A minibinder against a bacterial 14.7 kDa ribonuclease H-like protein

Target, the ribonuclease H-like protein: MNKEHLWQAWCDGCAHPNPGHIGLGALLLEPDGSRHELSQRSPHSGCNNEAEARALLATLQLARTLQASALLIHCDSDVVVRLAQNASSTEAARLAPLFAEIRAQIKCFDQFELRWIPQHRNTEADHLSRSALGLPTRSPAKPRKRK

Starting binder, 86 residues: QNFTLTPENREFFRRVRAELIRESRREPGEWEIQVIERNPETGVPVTTTRVPNVSERLARRYARRLRRRFRSPYIEVRVLAPGEQQ

A model of the two together, with the target as the first chain:
């Protein structure tokens, strides 16, 4: 992928309760150094898997609005990463239209990669998704007391 | 729909960001411009665009241009000093 024009993104979604209200979070780095942060409450309700898929869709839509041509998205949901790339018989019927839209949006980019990352490397997107629902930021680990 | 800017103002913002970043290579700093787009129905921030590593002079000059163009209660332009950033 051409690094001079590569946009990088991180997305995450949360449902609170699960299932329940959906918060969408995304960070998008423009090649020129600008940072675009999305924090949006979804009009939809659902489970964590739906929230994460909707965050990916919102990220794709944001990148298209900003006219990104080459895009790398990081996502911490194995289910979403797998189903966003290929339809599967394990895909829940009620989510099939959502994943079909995600796949259609992916086709609009000249170069595209979706990459799985562990949850602890996706903390900024997690914070943005939780902020959309008014949930507190995760507290840092408390310092250990000296003995 | 993640933005409250019109397509024309979106393109203006893109051009201004590009210009600011080019000038910042010659005049760097630790200031930042933020443009916050709010949901017009709720007033809650939806999208924040940050342009970091600019001089105070450039940040204030470009923020004035953006504010003059983005005359909307749902678009906020902030200039942040190094100690004011997250």
């Amino acid at each position: 992928m051409n690094k001079e024009h590569l946009w990088q993104a991180w997305c995450d979604g949360c449902a609170h309760p699960n299932p329940g209200h959906i918060g969408l979070g995304a960070l998008l780095l423009e090649p020129d150094g600008s940072r675009h942060e999305l924090s949006q409450r979804s009009p939809h309700s659902g489970c964590n898997n739906e929230a994460e898929a909707r965050a990916l869709l919102a990220t794709l839509q944001l990148a298209r609005t900003l006219q990104a041509s080459a895009l790398l998205i990081h996502c911490d949901s194995d289910v979403v990463v797998r189903l966003a790339q290929n339809a599967s018989s394990t895909e829940a019927a009620r989510l099939a239209p959502l994943f079909a839209e995600i796949r259609a949006q992916i086709k609009c980019f000249d170069q595209f990669e979706l990459r799985w990352i562990p949850q602890h490397r996706n903390t900024e997107a997690d914070h943005l998704s939780r902020s959309a629902l008014g949930l507190p930021t995760r507290s840092p680990a408390k310092p250990r007391k000296r003995k | 729909q993640n933005f409250t800017l019109t397509p024309e103002n979106r393109e203006f913002f893109r051009r201004v960001r590009a210009e600011l970043i080019r000038e910042s290579r010659r005049e760097p700093g630790e200031w930042e411009i933020q443009v916050i787009e709010r949901n017009p129905e709720t007033g809650v921030p939806v999208t924040t665009t940050r342009v970091p590593n600019v001089s105070e002079r450039l940040a204030r000059r470009y923020a004035r241009r953006l504010r003059r163009r983005f005359r909307s209660p749902y678009i906020e332009v902030r200039v942040l000093a190094p100690g004011e950033q997250q």

The site is a target strand running through R35, H36, E37, L38, S39 and Q40, flanked by E30, the loop residue D32 and a helix bearing L62 and T65. The binder's second strand pairs with it through backbone hydrogen bonds, while its first helix and N-terminal loop meet the flanks. All structures and outcomes here are computed predictions, not measurements. Each round makes one mutation in the template, the best design so far.

Round 1 makes I21M in the binder's first helix, where isoleucine rests against target D32. Our model suggests that recognition is essentially unaffected, and the template stands. Methionine meets the same aspartate, apparently an even trade of nonpolar side chains.

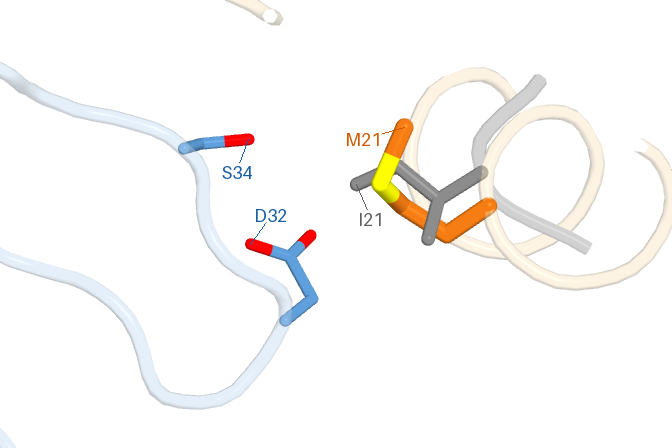
I21M beside target D32 and S34, with the old side chain gray, the new one orange and target residues blue. Throughout, dashed lines are the polar contacts of just the one model drawn; the description keeps to bonds found in a majority of the models.

Round 2 makes Q1V at the binder's N-terminus, where glutamine has no lasting target contact. The mutation is predicted to be affinity-enhancing and enters the template. Valine lies against target L38 and A58, and a backbone hydrogen bond links it to Q61. A compact hydrophobic group probably helps settle the loose end on this nonpolar patch.

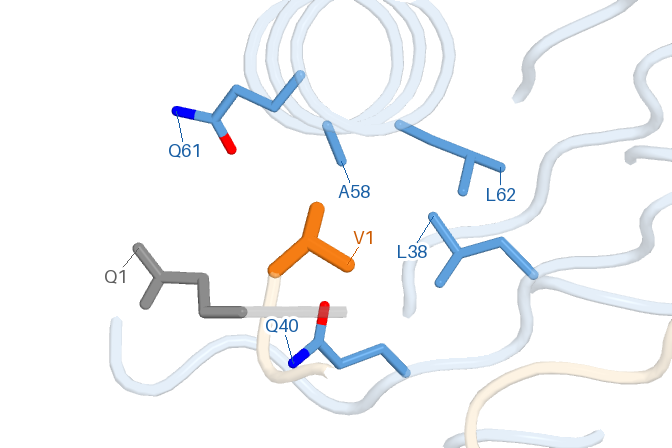
Q1V with target L38, Q40, A58, Q61 and L62.

Round 3 makes V51Y in the binder's second strand, where valine grazes target S34. This change is predicted to disfavor binding strongly and is set aside. The variant cannot be placed reliably on the target. The large ring may crowd the interface or disturb the binder's fold, but valine's slight contact does not settle the cause.

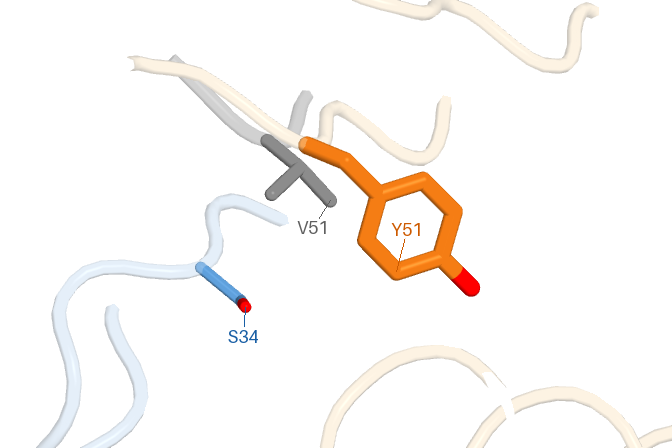
V51Y beside target S34.

Round 4 makes T47K on the same strand, where threonine leans on target L38. Afterward the binder is expected to bind far more loosely, so threonine stays. No dependable complex emerges, perhaps because a long, charged side chain is costly to bury beside leucine.

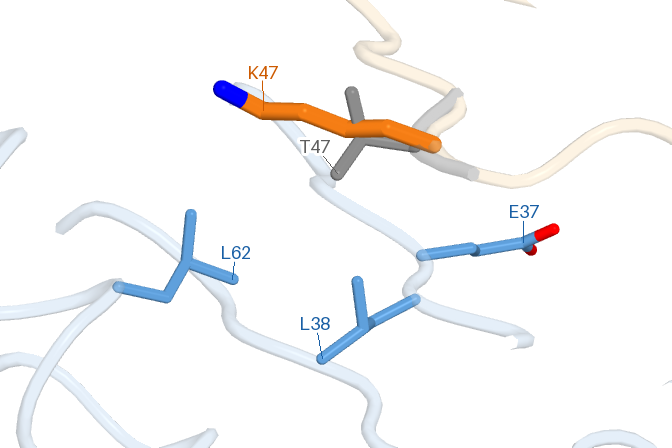
T47K with target E37, L38 and L62.

Round 5 makes R17N in the first helix, where the binder's arginine forms a salt bridge with target E30. The predicted outcome is a large loss of affinity, and the template is kept. The binding arrangement becomes uncertain. Short and neutral, asparagine presumably cannot replace the charge pair.

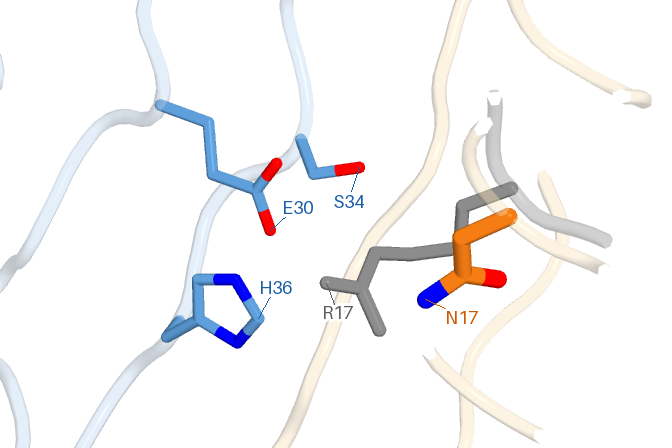
R17N with target E30, S34 and H36.

Round 6 makes F3N in the binder's N-terminal loop, where the ring lies on target L62 and T65. Our model suggests that this greatly hinders recognition, and phenylalanine is retained. Asparagine only brushes T65 and loses L62, which implies that this helix face needs substantial hydrophobic cover.

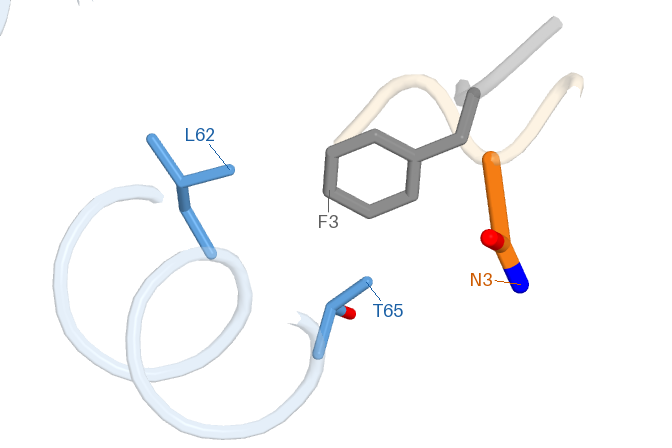
F3N beside target L62 and T65.

Round 7 makes R50Y in the binder's second strand. Arginine pairs its backbone with target R35 and lies against E37, forming a salt bridge. The mutation is modelled as affinity-neutral and is not adopted. Tyrosine keeps the backbone bond, contacts both residues and hydrogen-bonds to E37, while binder P52 meets target G33. These contacts may offset the lost salt bridge.

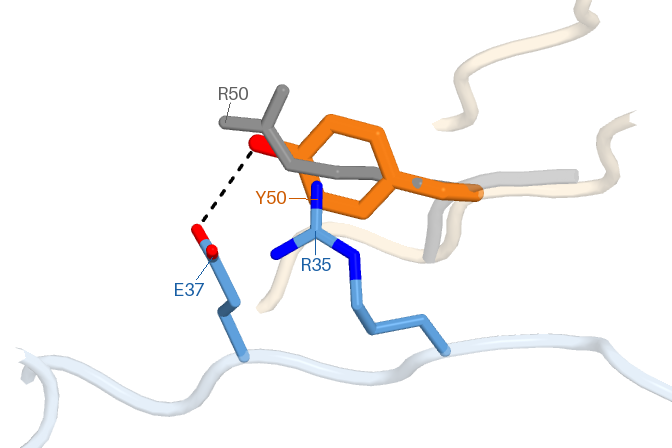
R50Y beside target R35 and E37.

Round 8 makes I21A, shortening the helix side chain that rests on target D32. The change is predicted to favor binding and joins V1 in the template. Alanine only skims D32, binder P52 gains contact with target G33, and binder V1 leaves target L38. Less nonpolar bulk beside the aspartate than isoleucine or methionine brings may let the binder seat more comfortably.

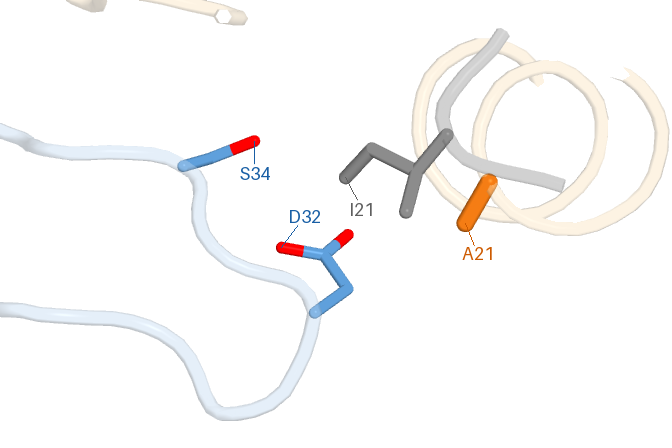
I21A beside target D32 and S34.

Round 9 makes N39D in a binder loop, at a position with no persistent target contact. The binder is expected to bind as before, and the template is unchanged. Aspartate also finds no partner, so its charge probably lies too far away to matter.

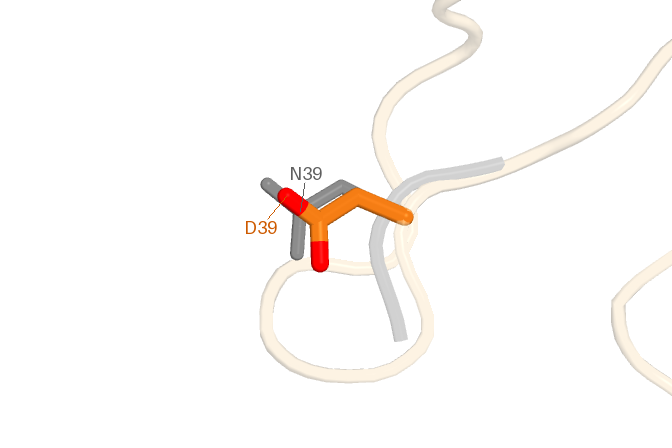
N39D, with no target residue near enough to be drawn.

Round 10 makes R50P, replacing the arginine that bonds to the backbone of target R35 and pairs with E37. A large loss of affinity is predicted, and arginine stays. No trustworthy placement is found. Unlike arginine and tyrosine, proline lacks an amide hydrogen and constrains the backbone, so it probably disrupts the strand pairing.

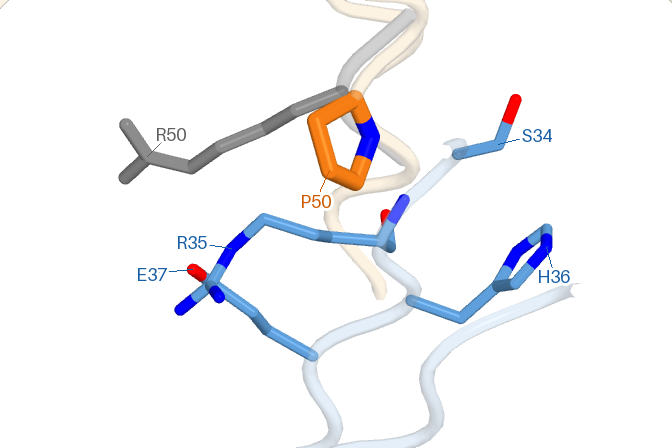
R50P laid onto the earlier design's pose, with target S34, R35, H36 and E37.

Round 11 makes R17T, where the binder's arginine bridges to target E30 and now also touches H36. Our model suggests that recognition is severely hindered, so the mutation is dropped. The complex is too uncertain to assign contacts. Threonine, like asparagine, lacks the reach and positive charge that E30 seems to require.

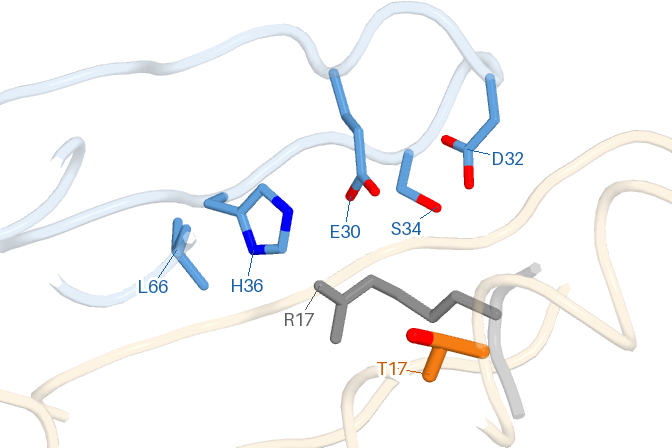
R17T laid onto the earlier design's pose, with target E30, D32, S34, H36 and L66.

Round 12 makes R10T in the binder's first helix, where arginine lies against target T65. It is computed to be affinity-neutral, and the template stands. Threonine scarcely reaches T65, while binder A21 settles against target D32. The arginine's contact appears to be minor or easily compensated.

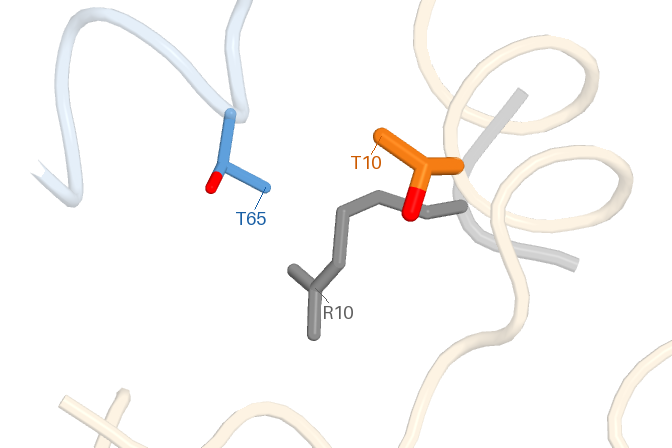
R10T beside target T65.

Round 13 makes T48V in the second strand, where the binder's backbone hydrogen-bonds to that of target E37. Its predicted influence on binding is neutral, and threonine remains. Valine preserves the bond. Both residues are beta-branched and suit a strand, so the hydroxyl seems dispensable.

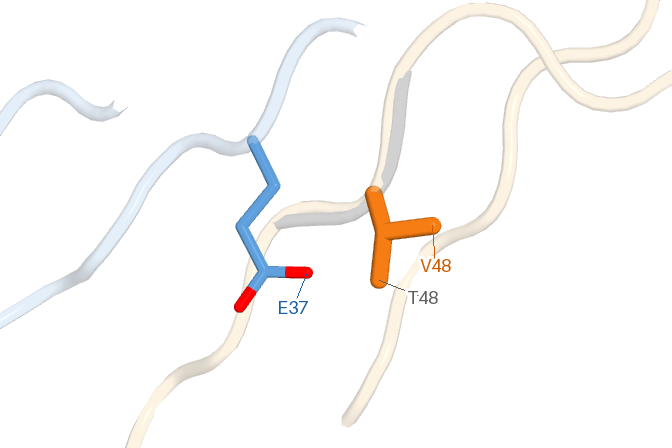
T48V beside target E37.

Round 14 makes A18Y in the binder's first helix, where alanine lightly touches target D32. Afterward the binder is predicted to bind about as tightly, and the template is kept. Tyrosine also just grazes D32, although binder A21 now rests on that residue. The ring apparently finds little surface to cover.

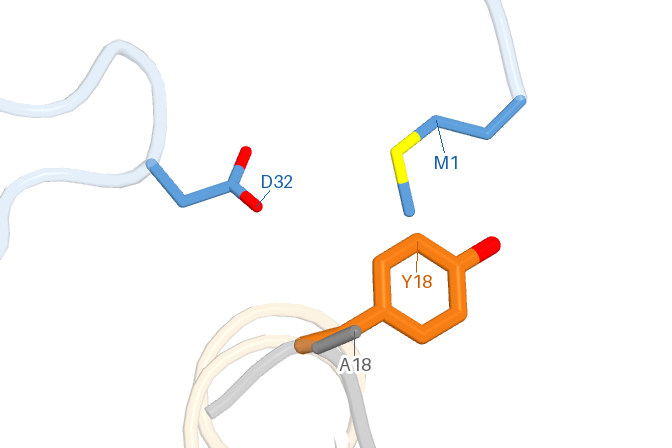
A18Y with target M1 and D32.

Round 15 makes T47L in the second strand, where the binder's threonine now only skims target E37 and L38. The predicted outcome is a gain of affinity, and leucine enters the template. It nestles against target H36 and L62, plausibly filling a space between strand and helix with a nonpolar group, where lysine would have introduced a charge.

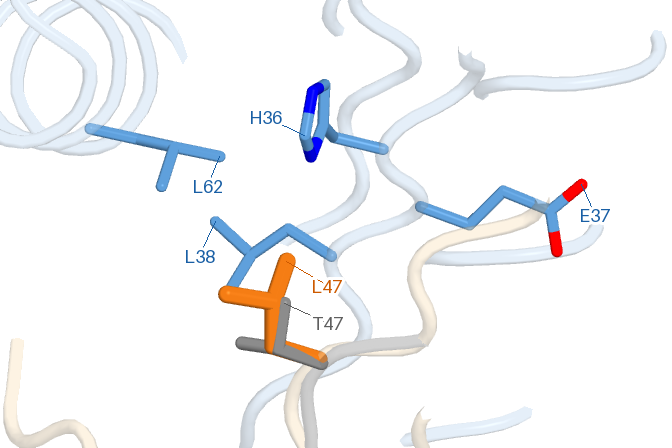
T47L with target H36, E37, L38 and L62.

Round 16 makes V46F on the same strand, where valine bonds to the backbone of target S39 and touches Q40. Our model suggests no appreciable effect on recognition, and valine stays. Phenylalanine keeps the backbone bond but loses Q40, while binder R17 adds close contact with target E30. The backbone seems to be this position's main contribution.

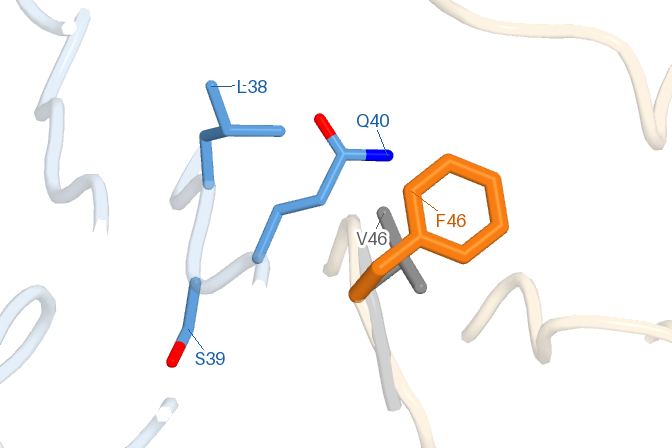
V46F with target L38, S39 and Q40.

Round 17 makes A18K at the helix alanine that sits just within reach of target D32. The prediction is affinity-neutral, leaving the template as it is. Lysine hardly touches D32 and forms no salt bridge, and binder R50 is no longer close to the like charge of target R35. As with tyrosine, position 18 seems too peripheral to contribute.

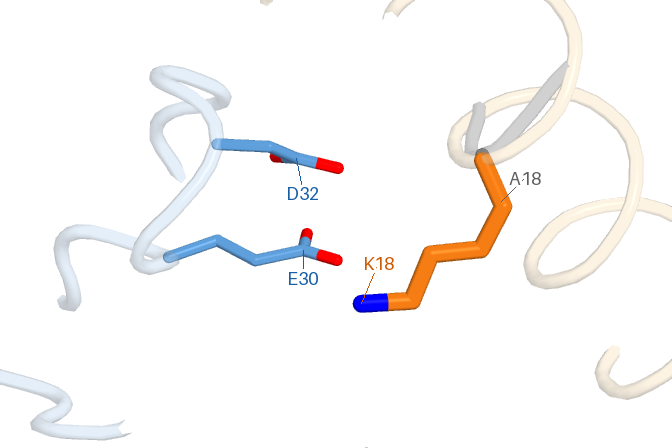
A18K with target E30 and D32.

Round 18 makes L47N, replacing the strand leucine that lies against target H36 and L62. This is predicted to disfavor binding, and leucine is retained. Asparagine only brushes target E37, L38 and L62. Binder N2 and R14 gain hydrogen bonds to target Q40 and Q67 respectively, while binder R10 loses target T65. The new bonds apparently cannot repay the lost hydrophobic packing.

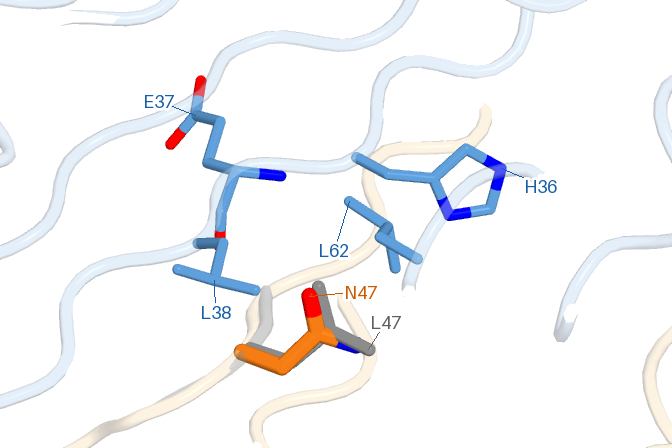
L47N with target H36, E37, L38 and L62.

The best design carries Q1V, I21A and T47L. It is predicted to bind far better than the start, with a confidently modelled interface.

Its sequence: VNFTLTPENREFFRRVRAELARESRREPGEWEIQVIERNPETGVPVLTTRVPNVSERLARRYARRLRRRFRSPYIEVRVLAPGEQQ

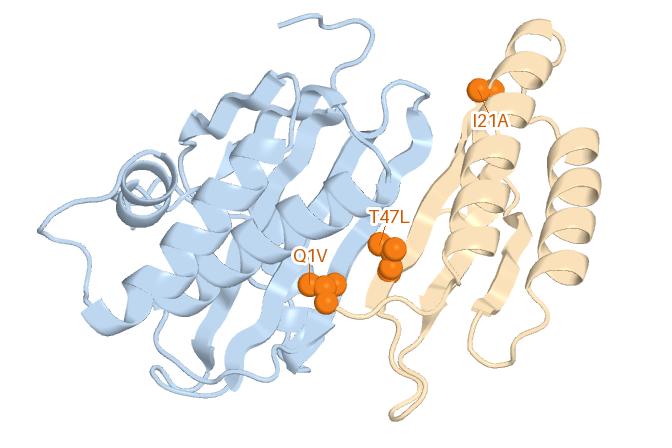
The final complex, with the target pale blue, the binder pale orange and side chains that differ from the start as orange spheres.

The predictions favor a binder that pairs its strand with the target's, through the backbones of binder positions 46, 48 and 50 and target S39, E37 and R35. These positions tolerate the strand-compatible side chains tried, but proline at 50 should be avoided. Binder T49 and E11 hydrogen-bond to target H36 and Q67 respectively, though their importance is untested.

Around that strand, the predictions favor arginine at binder position 17 for target E30, and hydrophobic side chains facing the target helix: valine at 1 for A58, phenylalanine at 3 for L62 and T65, and leucine at 47 between L62 and H36. Small alanine suits binder position 21, while 10, 18 and 39 are indifferent to the changes tried. They disfavor short neutral residues at 17, asparagine at 3, lysine or asparagine at 47, and a bulky tyrosine at 51.